Engineer: The target is UPF0225 protein Asuc_0343 from Actinobacillus succinogenes: MTALCPCQSGLDYADCCEPFHSFKTCPQTAEQLMRSRYCAYVLKNIDYVIQTTVPGQQAQLDKTLLQDWANDTSWTGLQIVRHQPAVSKIHSKVEFNAFFKVNDEKQTHNENSLFVKIDGRWYFVDSTVELPNQKHPCLCGSGKKFKHCCGAYL

The starting nanobody, numbered sequentially along its chain, is: EVQLVESGGGLVQPGRSLTLSCAASGFTYRVSLVGWYRQAPGKQRELVAAIEGGEITYADSVKGRFTISRDNAKNSIYLQMNSLRPEDTALYYCARKLLLEVGSKFVWGQGTQVTVSS

This is the structural model for those sequences.
Amino acid sequence: MTALCPCQSGLDYADCCEPFHSFKTCPQTAEQLMRSRYCAYVLKNIDYVIQTTVPGQQAQLDKTLLQDWANDTSWTGLQIVRHQPAVSKIHSKVEFNAFFKVNDEKQTHNENSLFVKIDGRWYFVDSTVELPNQKHPCLCGSGKKFKHCCGAYL
Amino acid sequence: EVQLVESGGGLVQPGRSLTLSCAASGFTYRVSLVGWYRQAPGKQRELVAAIEGGEITYADSVKGRFTISRDNAKNSIYLQMNSLRPEDTALYYCARKLLLEVGSKFVWGQGTQVTVSS
Repeated sequence: MTALCPCQSGLDYADCCEPFHSFKTCPQTAEQLMRSRYCAYVLKNIDYVIQTTVPGQQAQLDKTLLQDWANDTSWTGLQIVRHQPAVSKIHSKVEFNAFFKVNDEKQTHNENSLFVKIDGRWYFVDSTVELPNQKHPCLCGSGKKFKHCCGAYL
Repeated sequence: EVQLVESGGGLVQPGRSLTLSCAASGFTYRVSLVGWYRQAPGKQRELVAAIEGGEITYADSVKGRFTISRDNAKNSIYLQMNSLRPEDTALYYCARKLLLEVGSKFVWGQGTQVTVSS
């Protein structure tokens, strides 16, 4: 009997997020990616969180800081509010509530996250780190201006 | 790697002034709060001064004597401490509150000692 996946799918971890975390397969939808990233935070797997962030942003992420933060956070649940699978040909949005505790106080984080498809794989667009100027090339590597690509959907 | 480095502490006589500085490096996350905290021996760390959302907050014990300022070009904050008193003796920490994908986190410097005695 294997443990249920922390992502709240109702499947065992081995049949749900583990293949993604081991990089044997890739999430096929932004919702699967979002669930697998939540699961990675629960399991303290920051390498997965970094590697599934848009490649152009990965150098801005601080693994030690993220690891410390994940270690200090007690995740208590996940609820998908809405999935917009195609806000553009390569963009998807997933709105969710993440439940957690800090110092035994219950917290809820609501976010409508942007995901972009690059070379057939979905990536999270991190708006908490520095973003390109509106007229500069988009962080996703499409060659479009940021304001006409990822920036249009943030 | 993110770092905060404080400087400017020292031993001073009551009534004198000090300026503390804090330089930040390696920060790529958005910052919601920058500030100064202090911890005296045997006491909990307490707020001294902070800038959050353009608003400045001071602890009651330092109002009128201490001034926090910010230089974004140098990625630095400062604490001007005037009319120092023995009860200001503490280890002074620079702090930043970072926004993360979910939630936020404080990052601290190593601290600079301020000792006020005759």

Analyst: Every structure and binding outcome here comes from computation, not measurement.

Engineer: What does V102T do? In the binder's CDR3, V102 rests against target W75 and H109.

Analyst: The predicted effect is positive, and this becomes the baseline. T102 touches target Y41 and W75 and hydrogen-bonds to W69. Threonine is about valine's size, so the benefit may come from its hydroxyl.

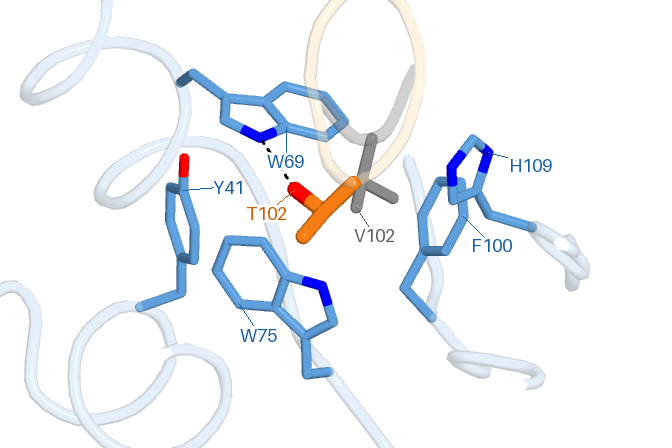
V102T, with the old side chain gray, the new one orange, and target Y41, W69, W75 and H109 blue. Dashes in these pictures mark polar contacts in a single prediction; some don't hold up in repeat predictions, and the text doesn't count them.

Engineer: And L99D/K105H in CDR3? L99 grazes target T128, while K105 lies on target W69 and forms a salt bridge with D72.

Analyst: That is a large predicted loss, with no reliable pose. Removing a positive charge and adding a negative one may suit this partly acidic surface badly, but the edits cannot be separated.

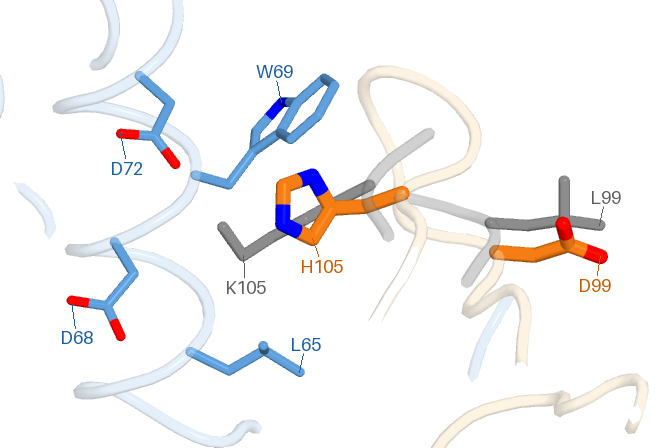
L99D/K105H, with target L65, D68, W69 and D72.

Engineer: What about V34M/L98V? V34 in CDR1 has no consistent target contact, and L98 in CDR3 touches target L65.

Analyst: Predicted affinity is higher, so both edits carry forward. M34 makes no steady contact either, and V98 only brushes L65. Binder Y29 gains contact with L65 as V2 and L100 lose it. These shifts don't explain the gain.

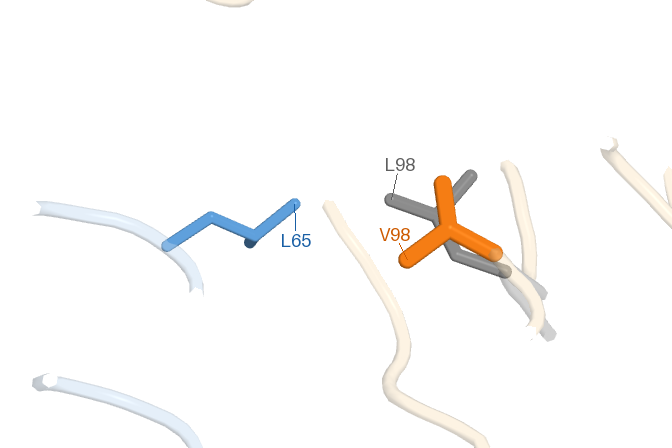
L98V, with target L65.

Engineer: How does G54E/K105Y fare? G54 in CDR2 has no steady partner, while K105 touches target L65 and W69 and pairs with D72.

Analyst: Predicted affinity is about the same, and the baseline stays. E54 finds no partner. Y105 lies along target L65, D68, W69 and D72, hydrogen-bonding to D72, while binder T102 loses its bond to W69. Broader packing may offset the lost polar interactions.

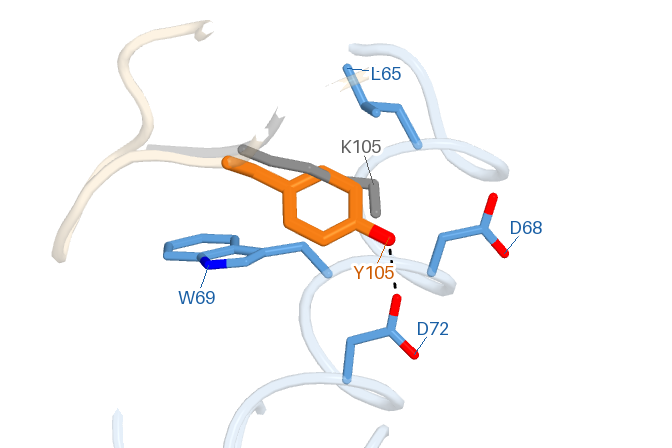
K105Y, with target L65, D68, W69 and D72.

Engineer: And R30T/T102V? R30 in CDR1 touches target T128 and bonds with it backbone to backbone. T102 contacts target Y41 and W75 and bonds to W69.

Analyst: This is probably a poorer predicted binder, and it is set aside. T30 keeps the backbone pairing, and V102 meets target W69, W75, F96 and H109. Binder E101 loses its backbone bond to H109, which may contribute, though neither edit is isolated.

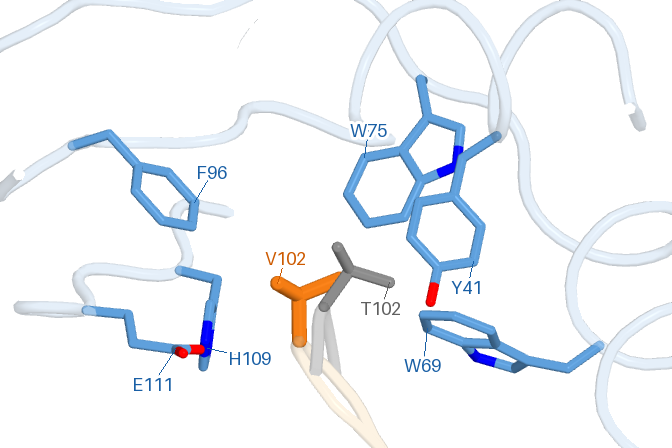
T102V, with target Y41, W69, W75, F96 and H109.

Engineer: What happens with L99N/T102V/K105Y? L99 leans on target T128, T102 contacts target Y41, W69 and W75, and K105 meets target L65, W69 and D72.

Analyst: There is a predicted gain, and all three edits enter the baseline. N99 only skims T128. V102 nestles among target Y38, Y41, W69, W75 and F96, its backbone bonding to W75. Y105 covers the target helix from L65 to D72 and bonds to D72. Fuller packing plausibly helps, but the credit belongs to the combination.

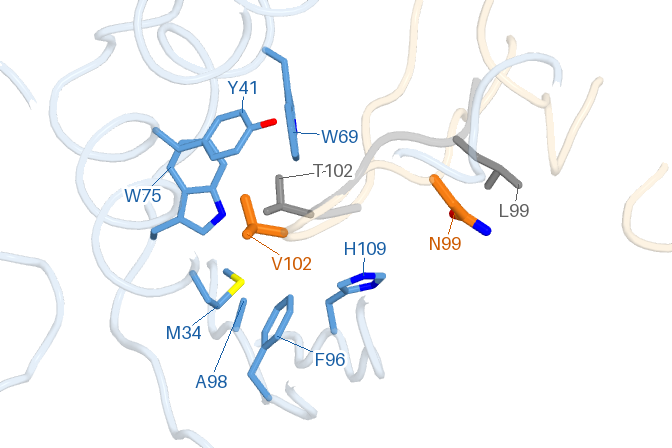
L99N/T102V, with target Y41, W69, W75 and F96.

Engineer: What about L100I? This CDR3 leucine touches target L66 and W69, and its backbone bonds to H109.

Analyst: Predicted affinity is much lower. I100 touches target L65, L66 and W69, but the H109 bond is gone, as is binder R30's bond to target S127. Isoleucine branches closer to the backbone, which may distort the loop.

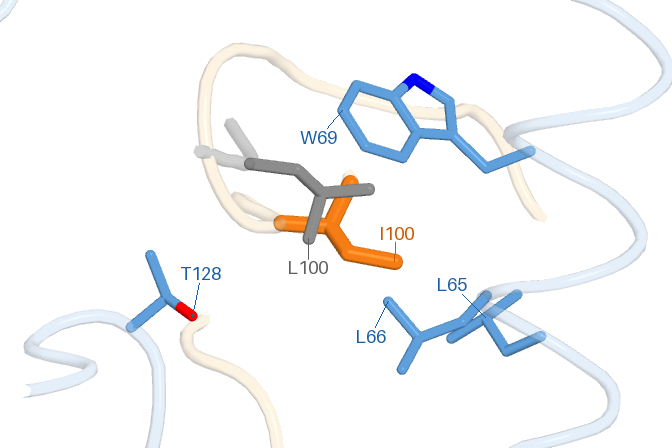
L100I, with target L65, L66, W69 and T128.

Engineer: And E101Y/V102E/G103S in CDR3? E101 forms a salt bridge with target R37, bonds to Y41 and H109, and touches F124. V102 occupies the aromatic pocket, and G103 skims target W69, F100 and H109.

Analyst: The predicted effect is strongly negative, and no dependable pose emerges. Losing the salt bridge and putting a charge among aromatic rings are both plausible causes.

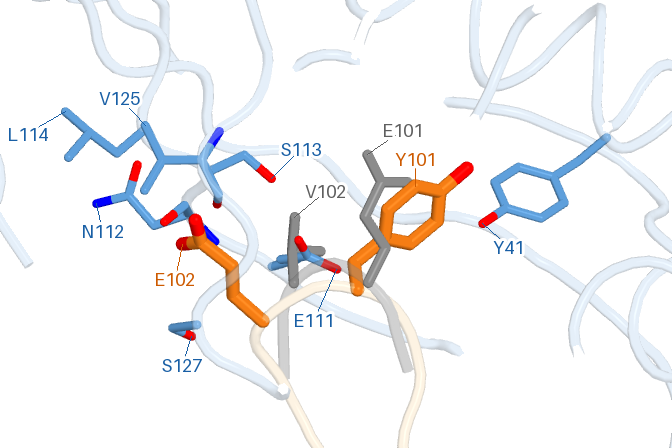
E101Y/V102E, with the old binder overlaid on the new pose, beside target Y41, E111, L114 and V125.

Engineer: How about the reversion V98L? Binder V98 currently has no stable target contact.

Analyst: It is a better predicted binder and becomes the baseline. L98 touches target L65, presumably because leucine reaches farther. This hints that V34M drove the earlier V34M/L98V gain, although the surrounding sequence has since changed.

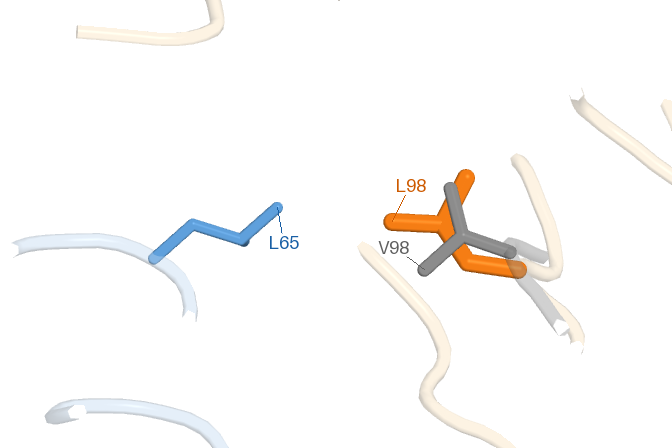
V98L, with target L65.

Engineer: What does Y105H do? Y105 lies along target L65, D68, W69 and D72 and bonds to D72.

Analyst: Predicted affinity is lower, so tyrosine stays. H105 retains L65 and W69 but loses D68 and D72. The smaller ring probably cannot span this stretch of helix.

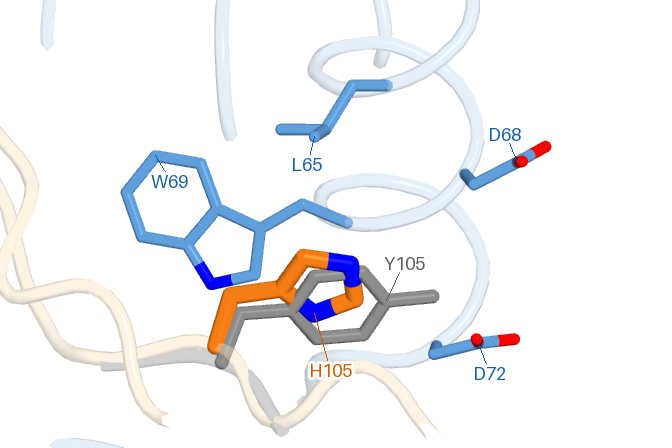
Y105H, with target L65, D68, W69 and D72.

Engineer: And N99D/E101S/Y105H? N99 grazes target T128, E101 engages target R37, Y41, H109 and F124, and Y105 covers that same helix.

Analyst: The predicted loss is large, and the pose is uncertain. Y105H is unfavorable alone, and removing R37's acidic partner probably adds to the damage. The share due to N99D is unknown.

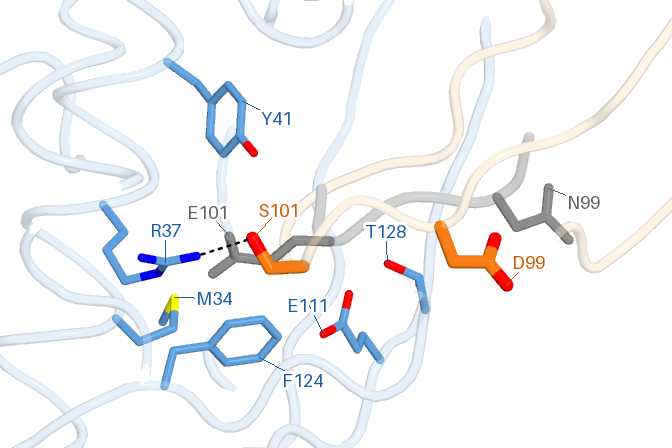
N99D/E101S, with target R37, Y41, F124 and T128.

Engineer: What about Y29N in CDR1? Y29 touches target L61, D62, L65, L66, T128 and V129 and bonds to D62's backbone.

Analyst: The predicted effect is roughly neutral, and the baseline keeps tyrosine. N29 trades all of that for a hydrogen bond to T128. The contacts don't explain why this costs so little.

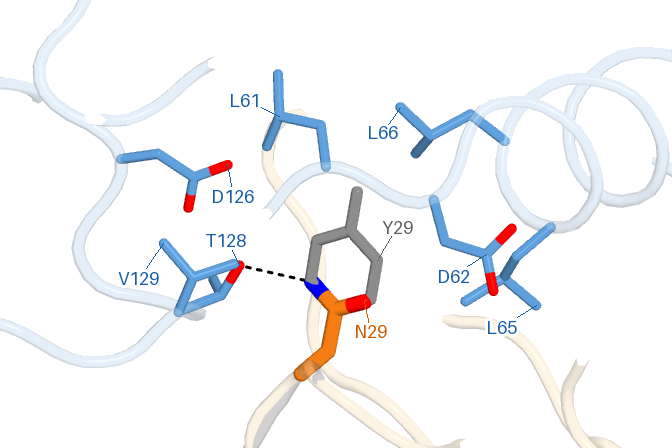
Y29N, with target L61, D62, L65, L66, T128 and V129.

Engineer: How does E101S/V102M/Y105F fare? E101 pairs with target R37, V102 sits in the aromatic pocket, and Y105 bonds to target D72.

Analyst: It is a far poorer predicted binder, in a different pose. S101 makes hydrogen bonds but no salt bridge, M102 keeps Y41 and W75 of the target pocket, and F105 moves onto target W69, W75, F100 and H109. Together the edits seem to remove what holds CDR3 in place.

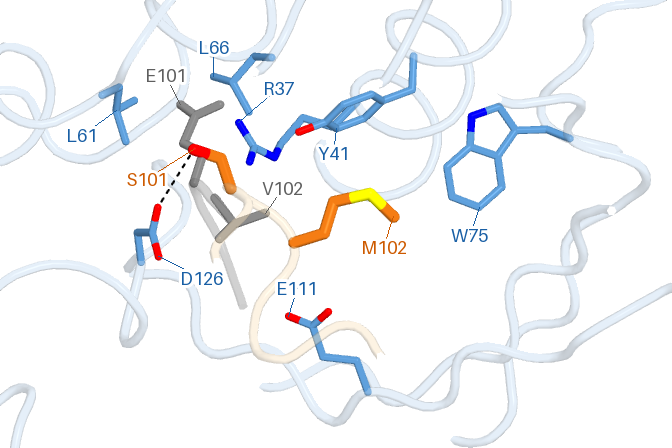
E101S/V102M, with the old binder overlaid on the new pose, beside target R37, Y41, W75 and D126.

Engineer: And G26R/G103E? G26 in CDR1 lightly touches target D62, and G103 skims target W69, F100 and H109.

Analyst: Predicted affinity is far lower, with no trustworthy pose. Position 103 may need glycine's small size or backbone freedom, but G26R could also be responsible.

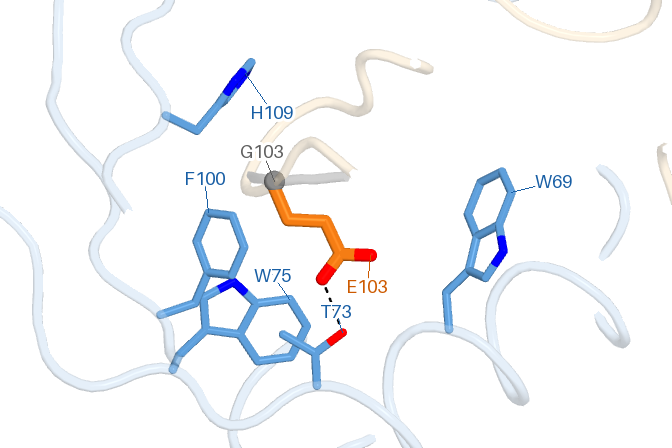
G103E, with target W69, W75, F100 and H109.

Engineer: What happens with T28H/E101W/G103I? T28 in CDR1 bonds to target Q60's backbone, E101 pairs with target R37, and G103 has those same light contacts.

Analyst: A large predicted loss follows. H28 meets target Q60 and E130, I103 touches target F100, and W101 enters the aromatic pocket. The salt bridge is gone, and tryptophan may compete with binder V102, so extensive new contacts need not mean a better fit.

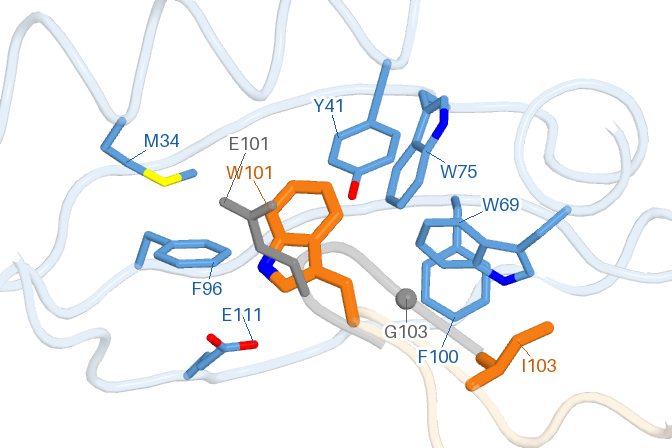
E101W/G103I, with target M34, Y41, W69, W75, F96 and F100.

Engineer: What does L100I do on the present baseline? L100 touches target W69, and its backbone bonds to H109.

Analyst: Again the predicted effect is strongly negative, this time without a settled pose. The repeat suggests that this position depends on leucine's shape as well as its hydrophobicity.

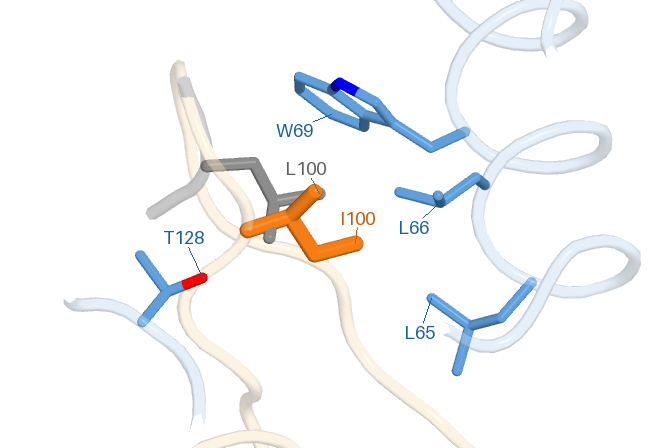
L100I, with target L65, L66, W69 and T128.

Engineer: And M34I/G54E/L98V? Binder M34 and G54 lack steady target contacts, while L98 touches target L65.

Analyst: This variant is a much poorer predicted binder. I34 and E54 find no partners, V98 hardly reaches L65, and binder L100 and E101 lose their backbone bonds to target H109. Undoing V98L probably explains part of it, and M34I might alter the loop's support.

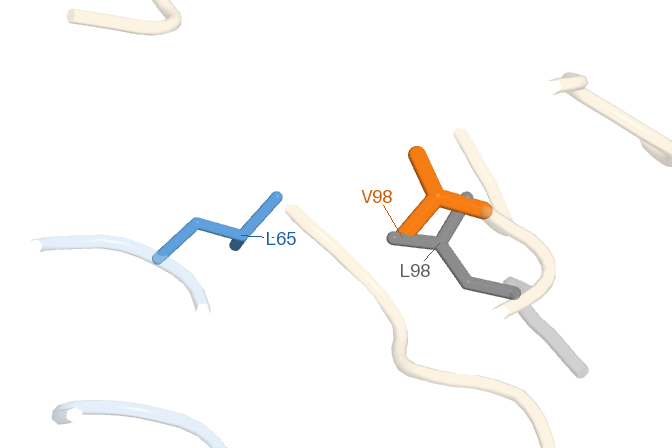
L98V, with target L65.

Engineer: What about V102I? V102 contacts target Y38, Y41, W69, W75 and F96.

Analyst: Predicted affinity is essentially unchanged, and valine stays. I102 keeps the same pocket contacts and the backbone bond to W75, so there appears to be room for an extra carbon but little reward.

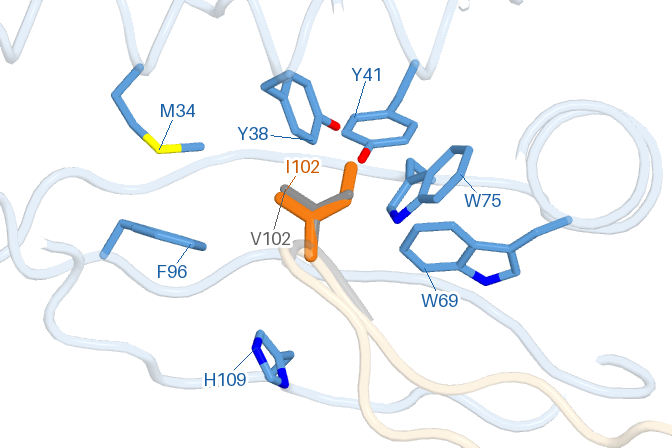
V102I, with target Y38, Y41, W69, W75 and F96.

Engineer: And E101D/V102I/Y105H? E101 engages target R37, Y41, H109 and F124, V102 fills the pocket, and Y105 spans target L65 to D72.

Analyst: The predicted loss is large. D101 keeps glutamate's contacts but sits near the like charge of target E111. I102 loses target W69, while H105 retains only W69. Since V102I alone is neutral, Y105H and repulsion at the shorter acid are the likelier causes.

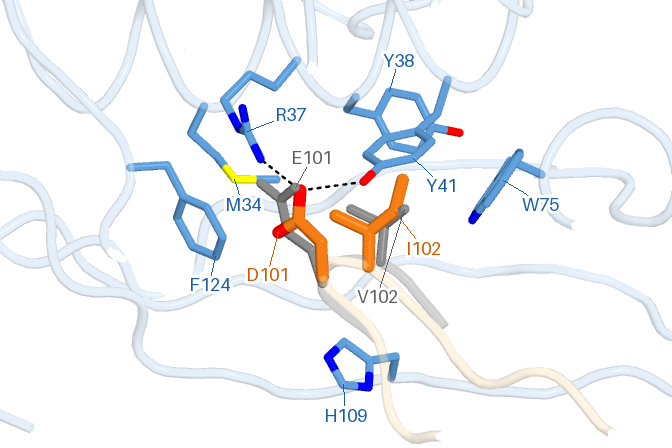
E101D/V102I, with target R37, Y38, Y41, W75, H109 and F124.

Engineer: Which design comes out best overall?

Analyst: V34M/L99N/K105Y, a far better predicted binder than the start, with a confidently modelled interface. Its sequence is: EVQLVESGGGLVQPGRSLTLSCAASGFTYRVSLMGWYRQAPGKQRELVAAIEGGEITYADSVKGRFTISRDNAKNSIYLQMNSLRPEDTALYYCARKLNLEVGSYFVWGQGTQVTVSS

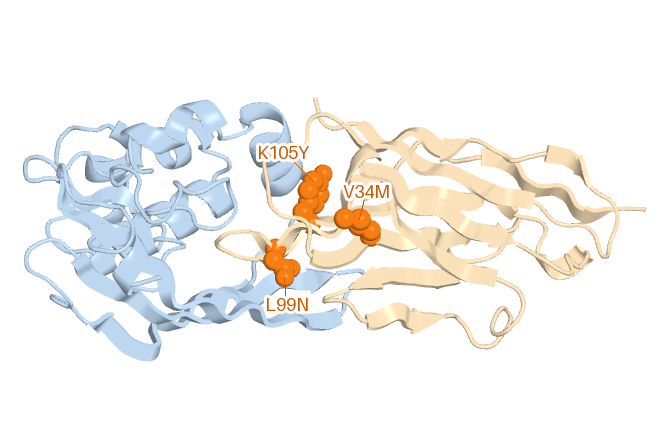
The final complex, with the target pale blue, the binder pale orange, and side chains that differ from the start as orange spheres.

Engineer: So what does this target want from a binder?

Analyst: The predictions favor an interface carried by CDR3. Leucine at 98 reaches target L65, and leucine at 100 rests on target W69 with its backbone bonded to H109. Glutamate at 101 meets target R37 and Y41; every variant replacing it shows a large predicted loss, though always alongside other edits. Position 102 suits a compact, branched side chain in the aromatic pocket: valine or isoleucine, or threonine in the starting context. Tyrosine at 105 spans the target helix to D72.

CDR1 adds bonds to the target backbone through T28 and R30, while Y29's ring appears replaceable. Binder M34 may help indirectly.

The predictions argue most directly against isoleucine at 100, histidine at 105 and shortening L98 to valine. From combined edits, they also caution against replacing E101 or G103 and against adding an acid at 99 or 102.